# A nanobody against a MobA-like NTP transferase domain

The target was a MobA-like NTP transferase domain-containing protein from Chloroflexota.

Target sequence: MHCMILAGGTVGPDDPLYAYTQGRPKALIDMAGQTMLERVVAALQGSPHVEDIVVVGIPAETLADAGLSFARPIAALPDAGSMIANMLAGAAWLRHNRPGAEVILGCSADIPTITRQTVDEFVEACRPWDKGVYYNLVSRARLEARFPNSRRTYSRYRDVEAAGGDMVIARLDVLDNNRALIDSLTKARKQPWRIAALVGPRLLIKFLFHRVTITDIEHTAGRIIGAPVKVILDGPPELAMDADKPFQVDILRADIAHHHTTL

Starting nanobody, numbered sequentially along the chain: QVQLQESGGGLVQAGGSLRLSCAASRSLDLVLALNWYRQPPGMQRELVATILSDGLIIYADSVKGRFTISRDRARNTVYLQMNSLKPEDTGVYYCNALVFDLRKLQMLMYWGQGTQVTVSS

Here is the predicted structure of the unmutated complex.
């Protein structure tokens, strides 16, 4: 399946990560000798499940000027102004340039500890790839065992505390068939009750009482999207350890450096 | 990222009043609910009061008519006015925000550190 990497957004001088980016795209932060983007692409290109890769959020000339090294060529699209706009731009590119594509792999550029095995484990867990969206949650227990003191934010469900993973499998037509959802998400920043209305009061109240099950998430998301949704519980912890804060960058650099010194 | 800070806890005699405050470190985007929870000694944390983003307010039956939740959007603060306090109201009170994260397309909860409320008989 083809892959879309979301690598958009700007780190301003007031963001604590600015010391790490120094005005460059976040995905170009050094991770023990290679950029974060190079490490994510290497993991994806190492998998037999992954065909072509489009990176959305960094202009092609910016990647060329950075002198990045990839095992196979990648496509690059500039930042379209938001994560939702970048998803739409990537989907449009894949429809135009890969007209046979139906199911795609999507991820962020923020997960530099993923490996070929991480990608293969997630993709195989999603077989036979017949649902509209495959989402993942990583339990607190599994994530903290792999990354002690991660300081990740967890949500408490009825049977598990978990963090969302940054890798998805989705049908390309899910975005095309959900124009009203896209409009609501675009407006939701200033009108948060729009998201509350989509979710519905029943699920919100269950969430407040820690009674939401994985099945409840699948049913609600399936209703909103108009296609079947599957949540993979307890996927690889590397999928959920993203580089959002300075101390997370430091943890991830140390983890990668430890693996390089032992190899 | 968002940090929540509770204040206003302490020791009070039964029948007394306290006002808890919770300040957010920055304006919260996409807030679906603002909540107060409490953890009585040796017991599980329980929901006390909620303001949903549409303005609906929900109270636990044990506090109805005695507690009032409110918010000040300008100050990024949520309050819990606690009147007619009982020894059973003793516990650690937590501020909580239910937020939608557009980047991850999921709901997240942010927790404060808690403030102790002790109601003597």
């Amino acid at each position: 399946m083809h892959c879309m990497i979301l690598a958009g957004g700007t780190v301003g001088p007031d963001d604590p990560l600015y010391a790490y980016t120094q005005g460059r795209p976040k995905a170009l932060i050094d991770m023990a000798g290679q950029t974060m983007l190079e490490r994510v692409v290497a993991a994806l290109q190492g998998s037999p499940h992954v065909e072509d890769i489009v990176v959305v959020g960094i202009p092609a000339e910016t990647l060329a000027d950075a002198g990045l090294s990839f095992a196979r060529p990648i496509a690059a699209l500039p930042d379209a102004g938001s994560m939702i706009a970048n998803m739409l731009a990537g989907a449009a590119w894949l429809r135009h340039n890969r007209p046979g594509a139906e199911v795609i792999l999507g991820c962020s550029a923020d997960i530099p500890t993923i490996t070929r095995q991480t990608v293969d484990e997630f993709v195989e867990a999603c077989r036979p790839w017949d649902k509209g969206v495959y989402y993942n949650l990583v339990s607190r227990a599994r994530l903290e065992a792999r990354f002690p003191n991660s300081r990740r934010t967890y949500s408490r469900y009825r049977d598990v505390e978990a963090a969302g993973g940054d890798m998805v499998i989705a049908r390309l037509d899910v975005l095309d068939n959900n124009r009203a959802l896209i409009d609501s998400l675009t407006k939701a920043r200033k009108q948060p009750w729009r998201i509350a209305a989509l979710v519905g009061p029943r699920l919100l109240i269950k969430f407040l009482f820690h009674r939401v099950t994985i099945t409840d998430i699948e049913h609600t998301a399936g209703r909103i999207i108009g296609a079947p949704v599957k949540v993979i519980l307890d996927g690889p912890p590397e999928l959920a350890m993203d580089a959002d804060k300075p101390f997370q960058v430091d943890i991830l650099r140390a983890d990668i450096a430890h693996h390089h010194t032992t190899l | 990222q968002v940090q929540l800070q509770e204040s206003g806890g302490g020791l009070v005699q039964a029948g007394g009043s306290l006002r808890l405050s919770c300040a957010a470190s920055r304006s919260l985007d996409l807030v679906l609910a603002l909540n107060w929870y409490r953890q009585p000694p040796g017991m599980q944390r329980e929901l006390v009061a909620t303001i949903l983003s549409d303005g609906l307010i929900i109270y636990a039956d044990s506090v109805k008519g005695r507690f009032t939740i409110s918010r000040d959007r300008a100050r990024n603060t949520v309050y819990l006015q606690m009147n007619s306090l009982k020894p059973e109201d003793t516990g650690v009170y937590y501020c909580n925000a239910l937020v939608f994260d557009l980047r991850k397309l999921q709901m997240l909860m942010y927790w404060g550190q808690g403030t102790q409320v002790t109601v003597s008989s």

All structures and outcomes described here came from computation, and none was measured.

## CDR3 and the acidic cluster

The first variant was R103→K + M109→Q, both in the binder's CDR3. R103 formed salt bridges with target D110, D242 and D244, close to the like charge of target K26, while M109 rested on target F207 and L208.

This variant was predicted to bind more tightly and became the baseline. K103 kept all three bridges and reached target D166 and M83, while Q109 stayed on target F207 and hydrogen-bonded to H210. Either new polar contact could have helped.

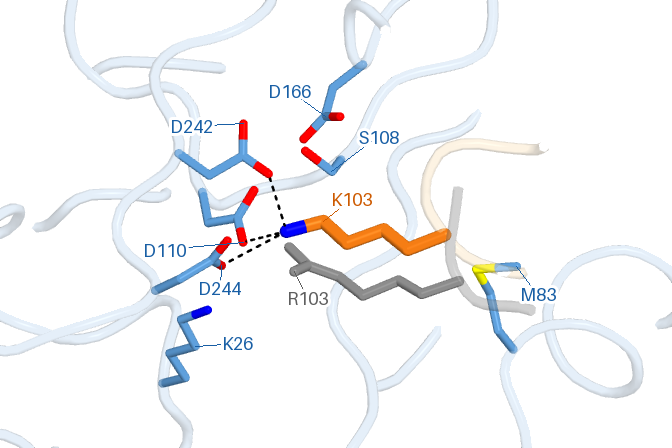
R103→K among target K26, D110, D166, D242 and D244, with the old side chain gray, the new one orange and target residues blue. Dashes in these pictures mark polar contacts in a single prediction; the text counts only contacts that most of the models share.

Next came D54→S + F100→W + K103→L + Y110→H. D54 in CDR2 grazed target W193. In CDR3, F100 lay on target I195, K103 engaged the aspartates and Y110 brushed target T153.

The model predicted weaker binding. W100 added target L185, but L103 retained only target M83, and S54 and H110 found no stable partners. Leaving clustered carboxylates without the lysine's charge was a likely cost.

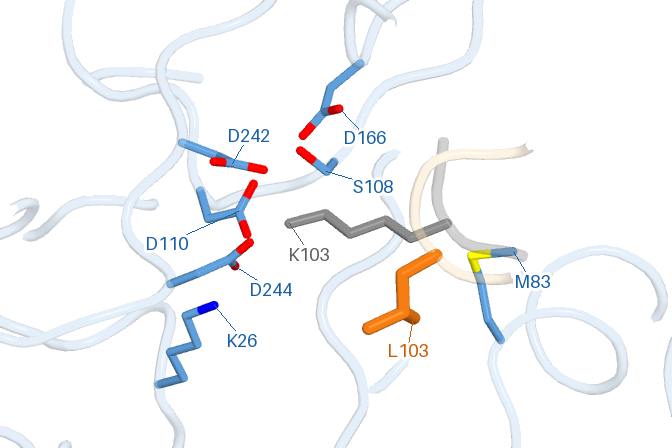
K103→L beside target M83, D110, D166, D242 and D244.

## The hydrophobic helical face

L32→I + N35→R + L52→V + L98→R spanned all three CDRs. In CDR1, L32 touched target I195 and A196, and N35 touched target L208. L52 in CDR2 skimmed target P201, and L98 in CDR3 covered target F207 and L208.

The variant was predicted to bind far more weakly, and no reliable arrangement of the complex emerged. Two arginines facing a nonpolar surface were plausibly responsible, since burying charge is expensive.

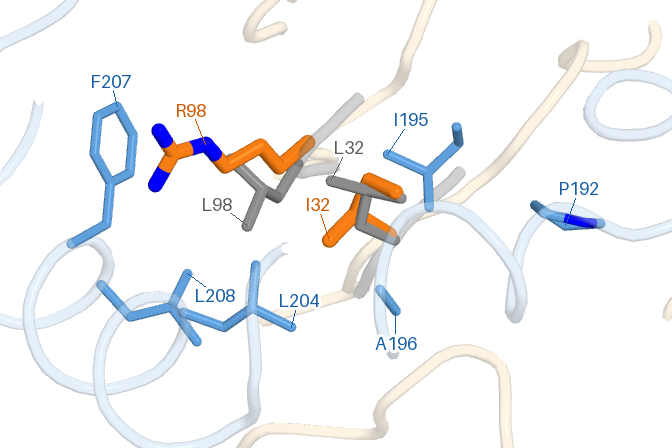
L32→I and L98→R overlaid on the baseline's pose, near target I195, A196, F207 and L208.

In L32→G + L108→K, the binder's first leucine had contacted target I195 and A196, and the second, in CDR3, target T153.

Predicted binding weakened. G32 made only glancing contacts, K108 stayed on target T153, and binder Q109 and W111 lost their contacts with target H210. CDR2 gained contacts on the helical face, but these apparently could not replace a side chain at position 32.

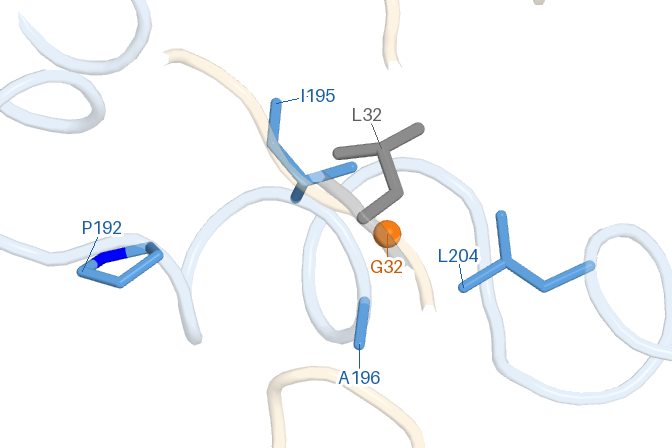
L32→G opposite target P192, I195, A196 and L204.

Another variant combined L52→T + L98→N + K103→R + L105→N. Binder L52 and L105 lightly touched target P201 and Y135, respectively. L98 sat on target F207 and L208, and K103 bridged the aspartates.

Binding was predicted to be much weaker, and the pose was too uncertain to assign contacts. Arginine at 103 had been accommodated in the starting design, so suspicion fell on the polar replacements, especially at 98, where both substitutions tried had accompanied an unreliable pose.

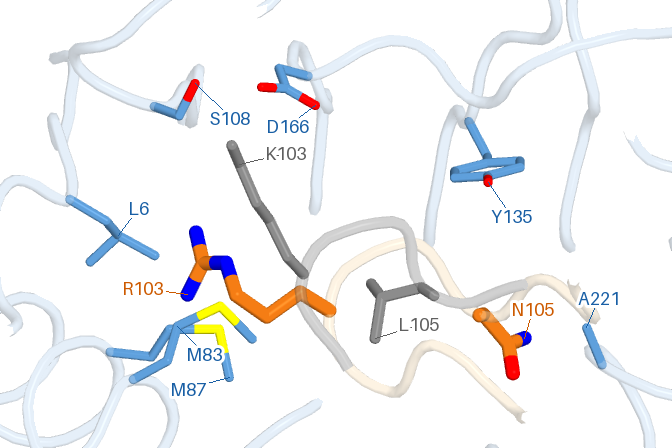
K103→R and L105→N overlaid on the baseline's pose, near target M83, M87, Y135 and D166.

## The middle of CDR3

S53→A + K104→M + L105→Y + L108→M altered CDR2 and CDR3. Binder S53 touched target W193, L105 grazed target Y135 and L108 met target T153. K104 formed salt bridges with target D166 and D242 and hydrogen bonds with Y135 and G164, near the positive R152.

This combination was predicted to bind far more weakly. M104 lay against target Y135 and G165 with none of those polar bonds. Y105 reached target M87 and L185, A53 shifted to target P192, and M108 made little contact. The loss at 104 probably outweighed the added packing.

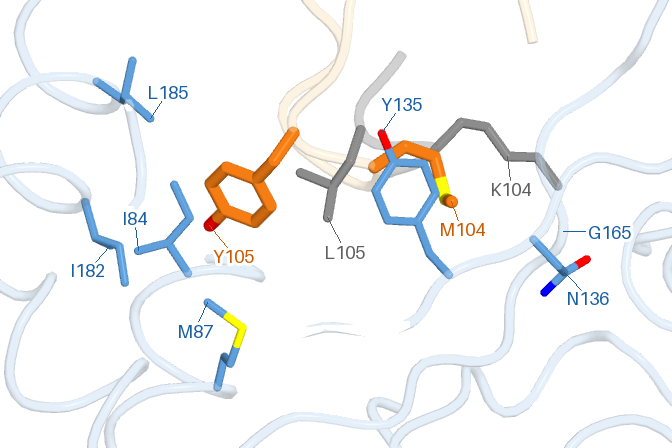
K104→M and L105→Y with target M87, Y135, G165 and L185.

L30→E + K103→V replaced a CDR1 leucine lying on target A188 and R189, along with the lysine in the acidic cluster.

Predicted affinity fell sharply. E30 contacted target R189 and K190 without forming salt bridges, V103 kept only target M83, and binder N35 and L98 left target L208. The result again suggested a need for positive charge at 103, although the glutamate may have contributed.

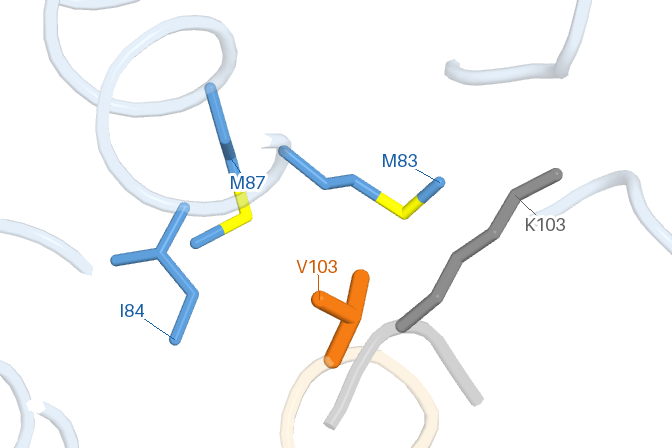
K103→V near target M83, I84 and M87, with the baseline binder overlaid on the variant's pose.

## CDR1 and the flanks of CDR3

L32→V + L108→F exchanged the binder leucines resting on target I195 and A196 and on target T153, respectively.

The variant was predicted to bind about as tightly as the baseline, which was retained. V32 kept both partners and added target L204, while F108 extended along target T153, Y154 and S155. Both hydrophobic replacements seemed tolerated, though losses elsewhere, including binder W111 against target H210, may have offset a gain.

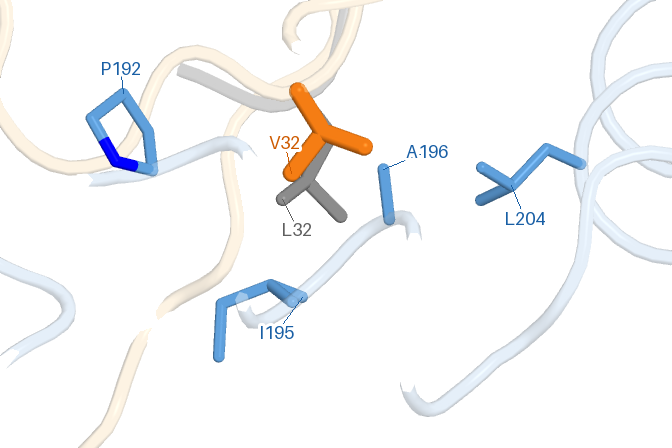
L32→V against target P192, I195, A196 and L204.

The next substitutions were L30→A + F100→S + L108→M + Q109→G. L30 had touched target A188 and R189, F100 target I195, L108 target T153, and Q109 target F207 and H210.

Together they weakened predicted binding. S100 still met target I195 and M108 added target Y154, but A30 and G109 kept only faint contacts, and the hydrogen bond to target H210 vanished. Shrinking three side chains probably sacrificed too much buried surface.

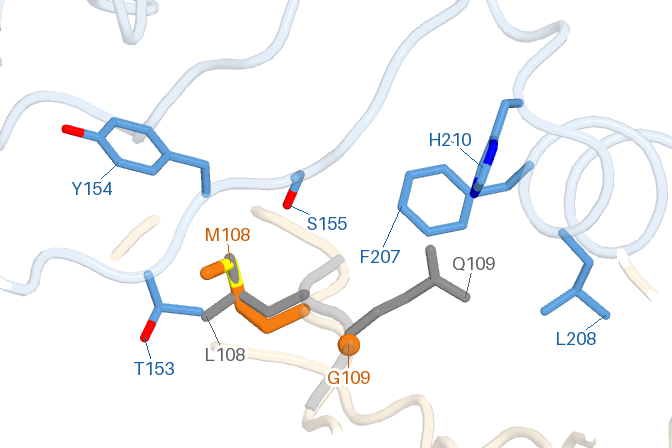
L108→M and Q109→G near target T153, Y154, F207 and H210.

D29→E + Q106→G changed two polar residues. D29 in CDR1 paired with target R189, while Q106 in CDR3 hydrogen-bonded to target S155, Y157 and the backbone of G164.

This variant was predicted to bind more weakly. E29 preserved the salt bridge, whereas G106 had no lasting contact. The missing hydrogen bonds, perhaps with added loop flexibility, offered the likelier explanation.

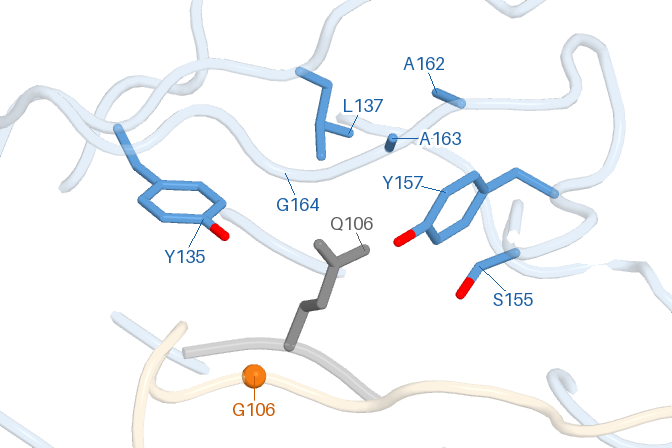
Q106→G among target Y135, S155, Y157 and G164.

## The cluster's rim and neighboring helices

S53→I + K104→H + L105→F + M107→L involved CDR2 and CDR3. S53 touched target W193, K104 bridged target D166 and D242, and L105 brushed target Y135. M107 lay on target F207 and bonded through its backbone to target S155.

The variant was predicted to bind more tightly, and all four substitutions entered the baseline. I53 added target P192, F105 nestled against target M83, I84 and L185, and L107 kept its predecessor's contacts while adding target L204. Unlike methionine, H104 hydrogen-bonded to both aspartates, and it removed the like-charge pairing with target R152. More nonpolar packing with the carboxylates still satisfied plausibly explained the gain, though no substitution was tested alone.

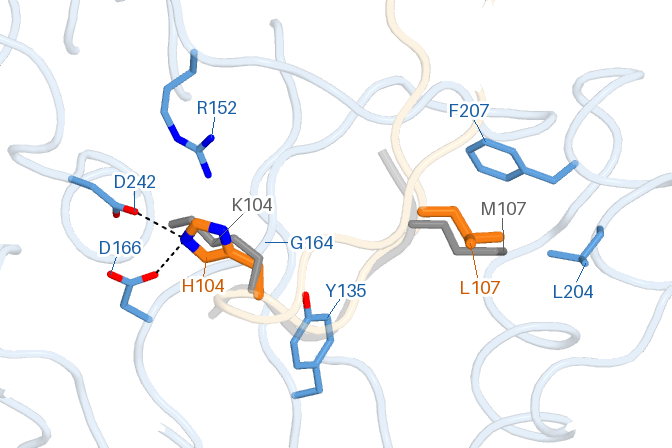
K104→H and M107→L with target R152, D166, L204, F207 and D242.

On this baseline, L102→A + Q109→L changed two CDR3 residues. L102 leaned on target R189, and Q109 contacted target F207 and H210.

Weaker binding was predicted. A102 only grazed target M83, and binder F105 lost target L185. L109 stayed on target F207, but its side chain could not hydrogen-bond to H210. Either loss could have mattered.

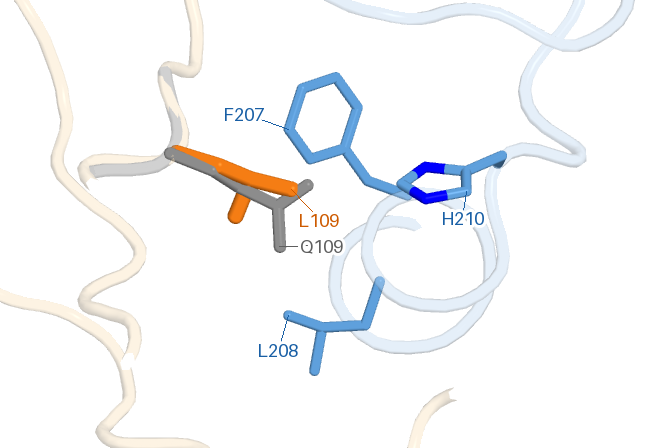
Q109→L beside target F207, L208 and H210.

L32→W + Q109→K replaced the same glutamine and the CDR1 leucine, which now touched target P192, I195 and A196.

The resulting nanobody was predicted to bind much more weakly. K109 preserved the glutamine's contacts, but W32 shifted onto target I195, V199 and L204, and binder L98 lost target L204 and L208. The bulky indole probably disturbed neighboring packing.

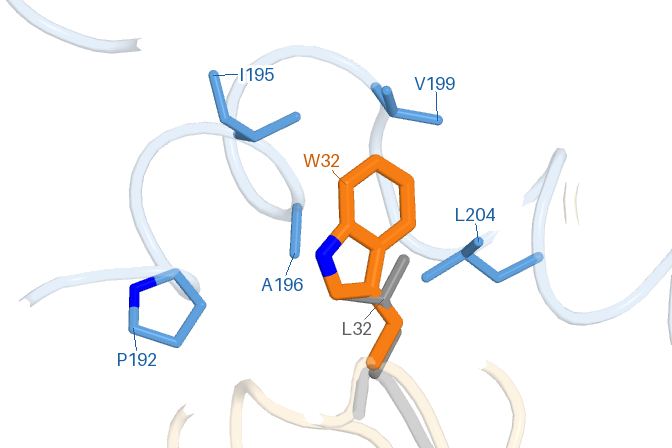
L32→W among target P192, I195, A196, V199 and L204.

L32→I + L102→V put β-branched side chains in the binder. L32 had lain on target P192, I195 and A196, and L102 on target R189.

Predicted affinity declined. I32 traded target P192 for L204, V102 scarcely reached target M83 and I84, and binder F105 lost target M83. Because valine had been tolerated at 32 and both variants shortening L102 fared worse, position 102 was the likelier cause.

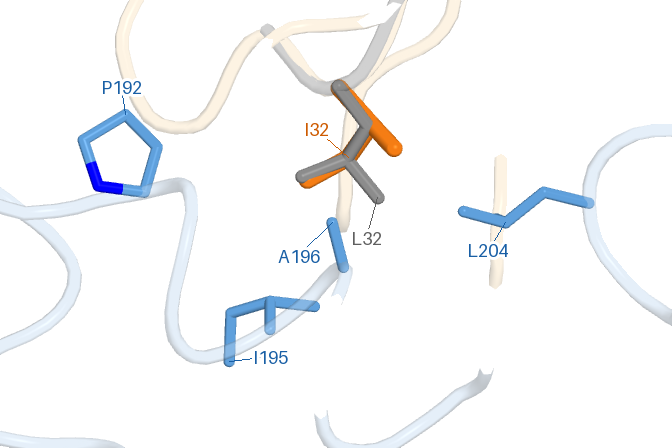
L32→I facing target P192, I195, A196 and L204.

## The whole interface

The best design carried S53→I + R103→K + K104→H + L105→F + M107→L + M109→Q. Its interface was modelled with confidence, and it was predicted to bind far more tightly than the starting nanobody.

Final sequence: QVQLQESGGGLVQAGGSLRLSCAASRSLDLVLALNWYRQPPGMQRELVATILIDGLIIYADSVKGRFTISRDRARNTVYLQMNSLKPEDTGVYYCNALVFDLKHFQLLQYWGQGTQVTVSS

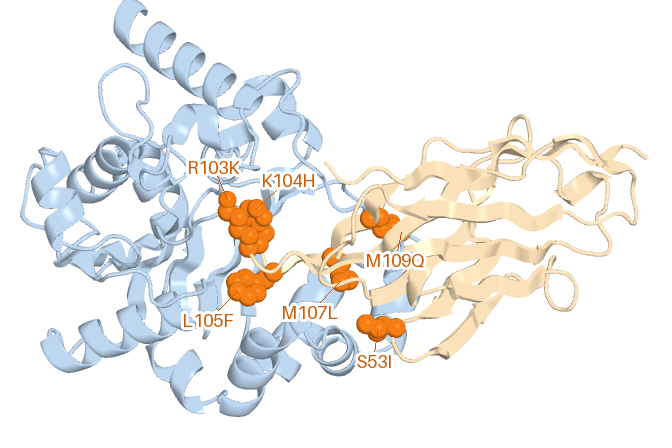
The final complex, with the target pale blue, the binder pale orange and side chains differing from the start as orange spheres.

The predictions favored a binder that met the target's aspartates with a positive side chain at 103 and a hydrogen-bonding one at 104. Glutamines at 106 and 109 supplied further bonds to target G164 and H210. Against the target's helices, they favored hydrophobic binder residues: leucines at 30, 98, 102 and 107, isoleucine at 53, phenylalanines at 100 and 105, and a medium-sized aliphatic side chain at 32.

Because substitutions came in groups, these preferences remained inferences. The changes to avoid appeared to be nonpolar residues at 103 or 104, polar or charged ones at 98, glycine or tryptophan at 32, and truncation at 102, 106 or 109.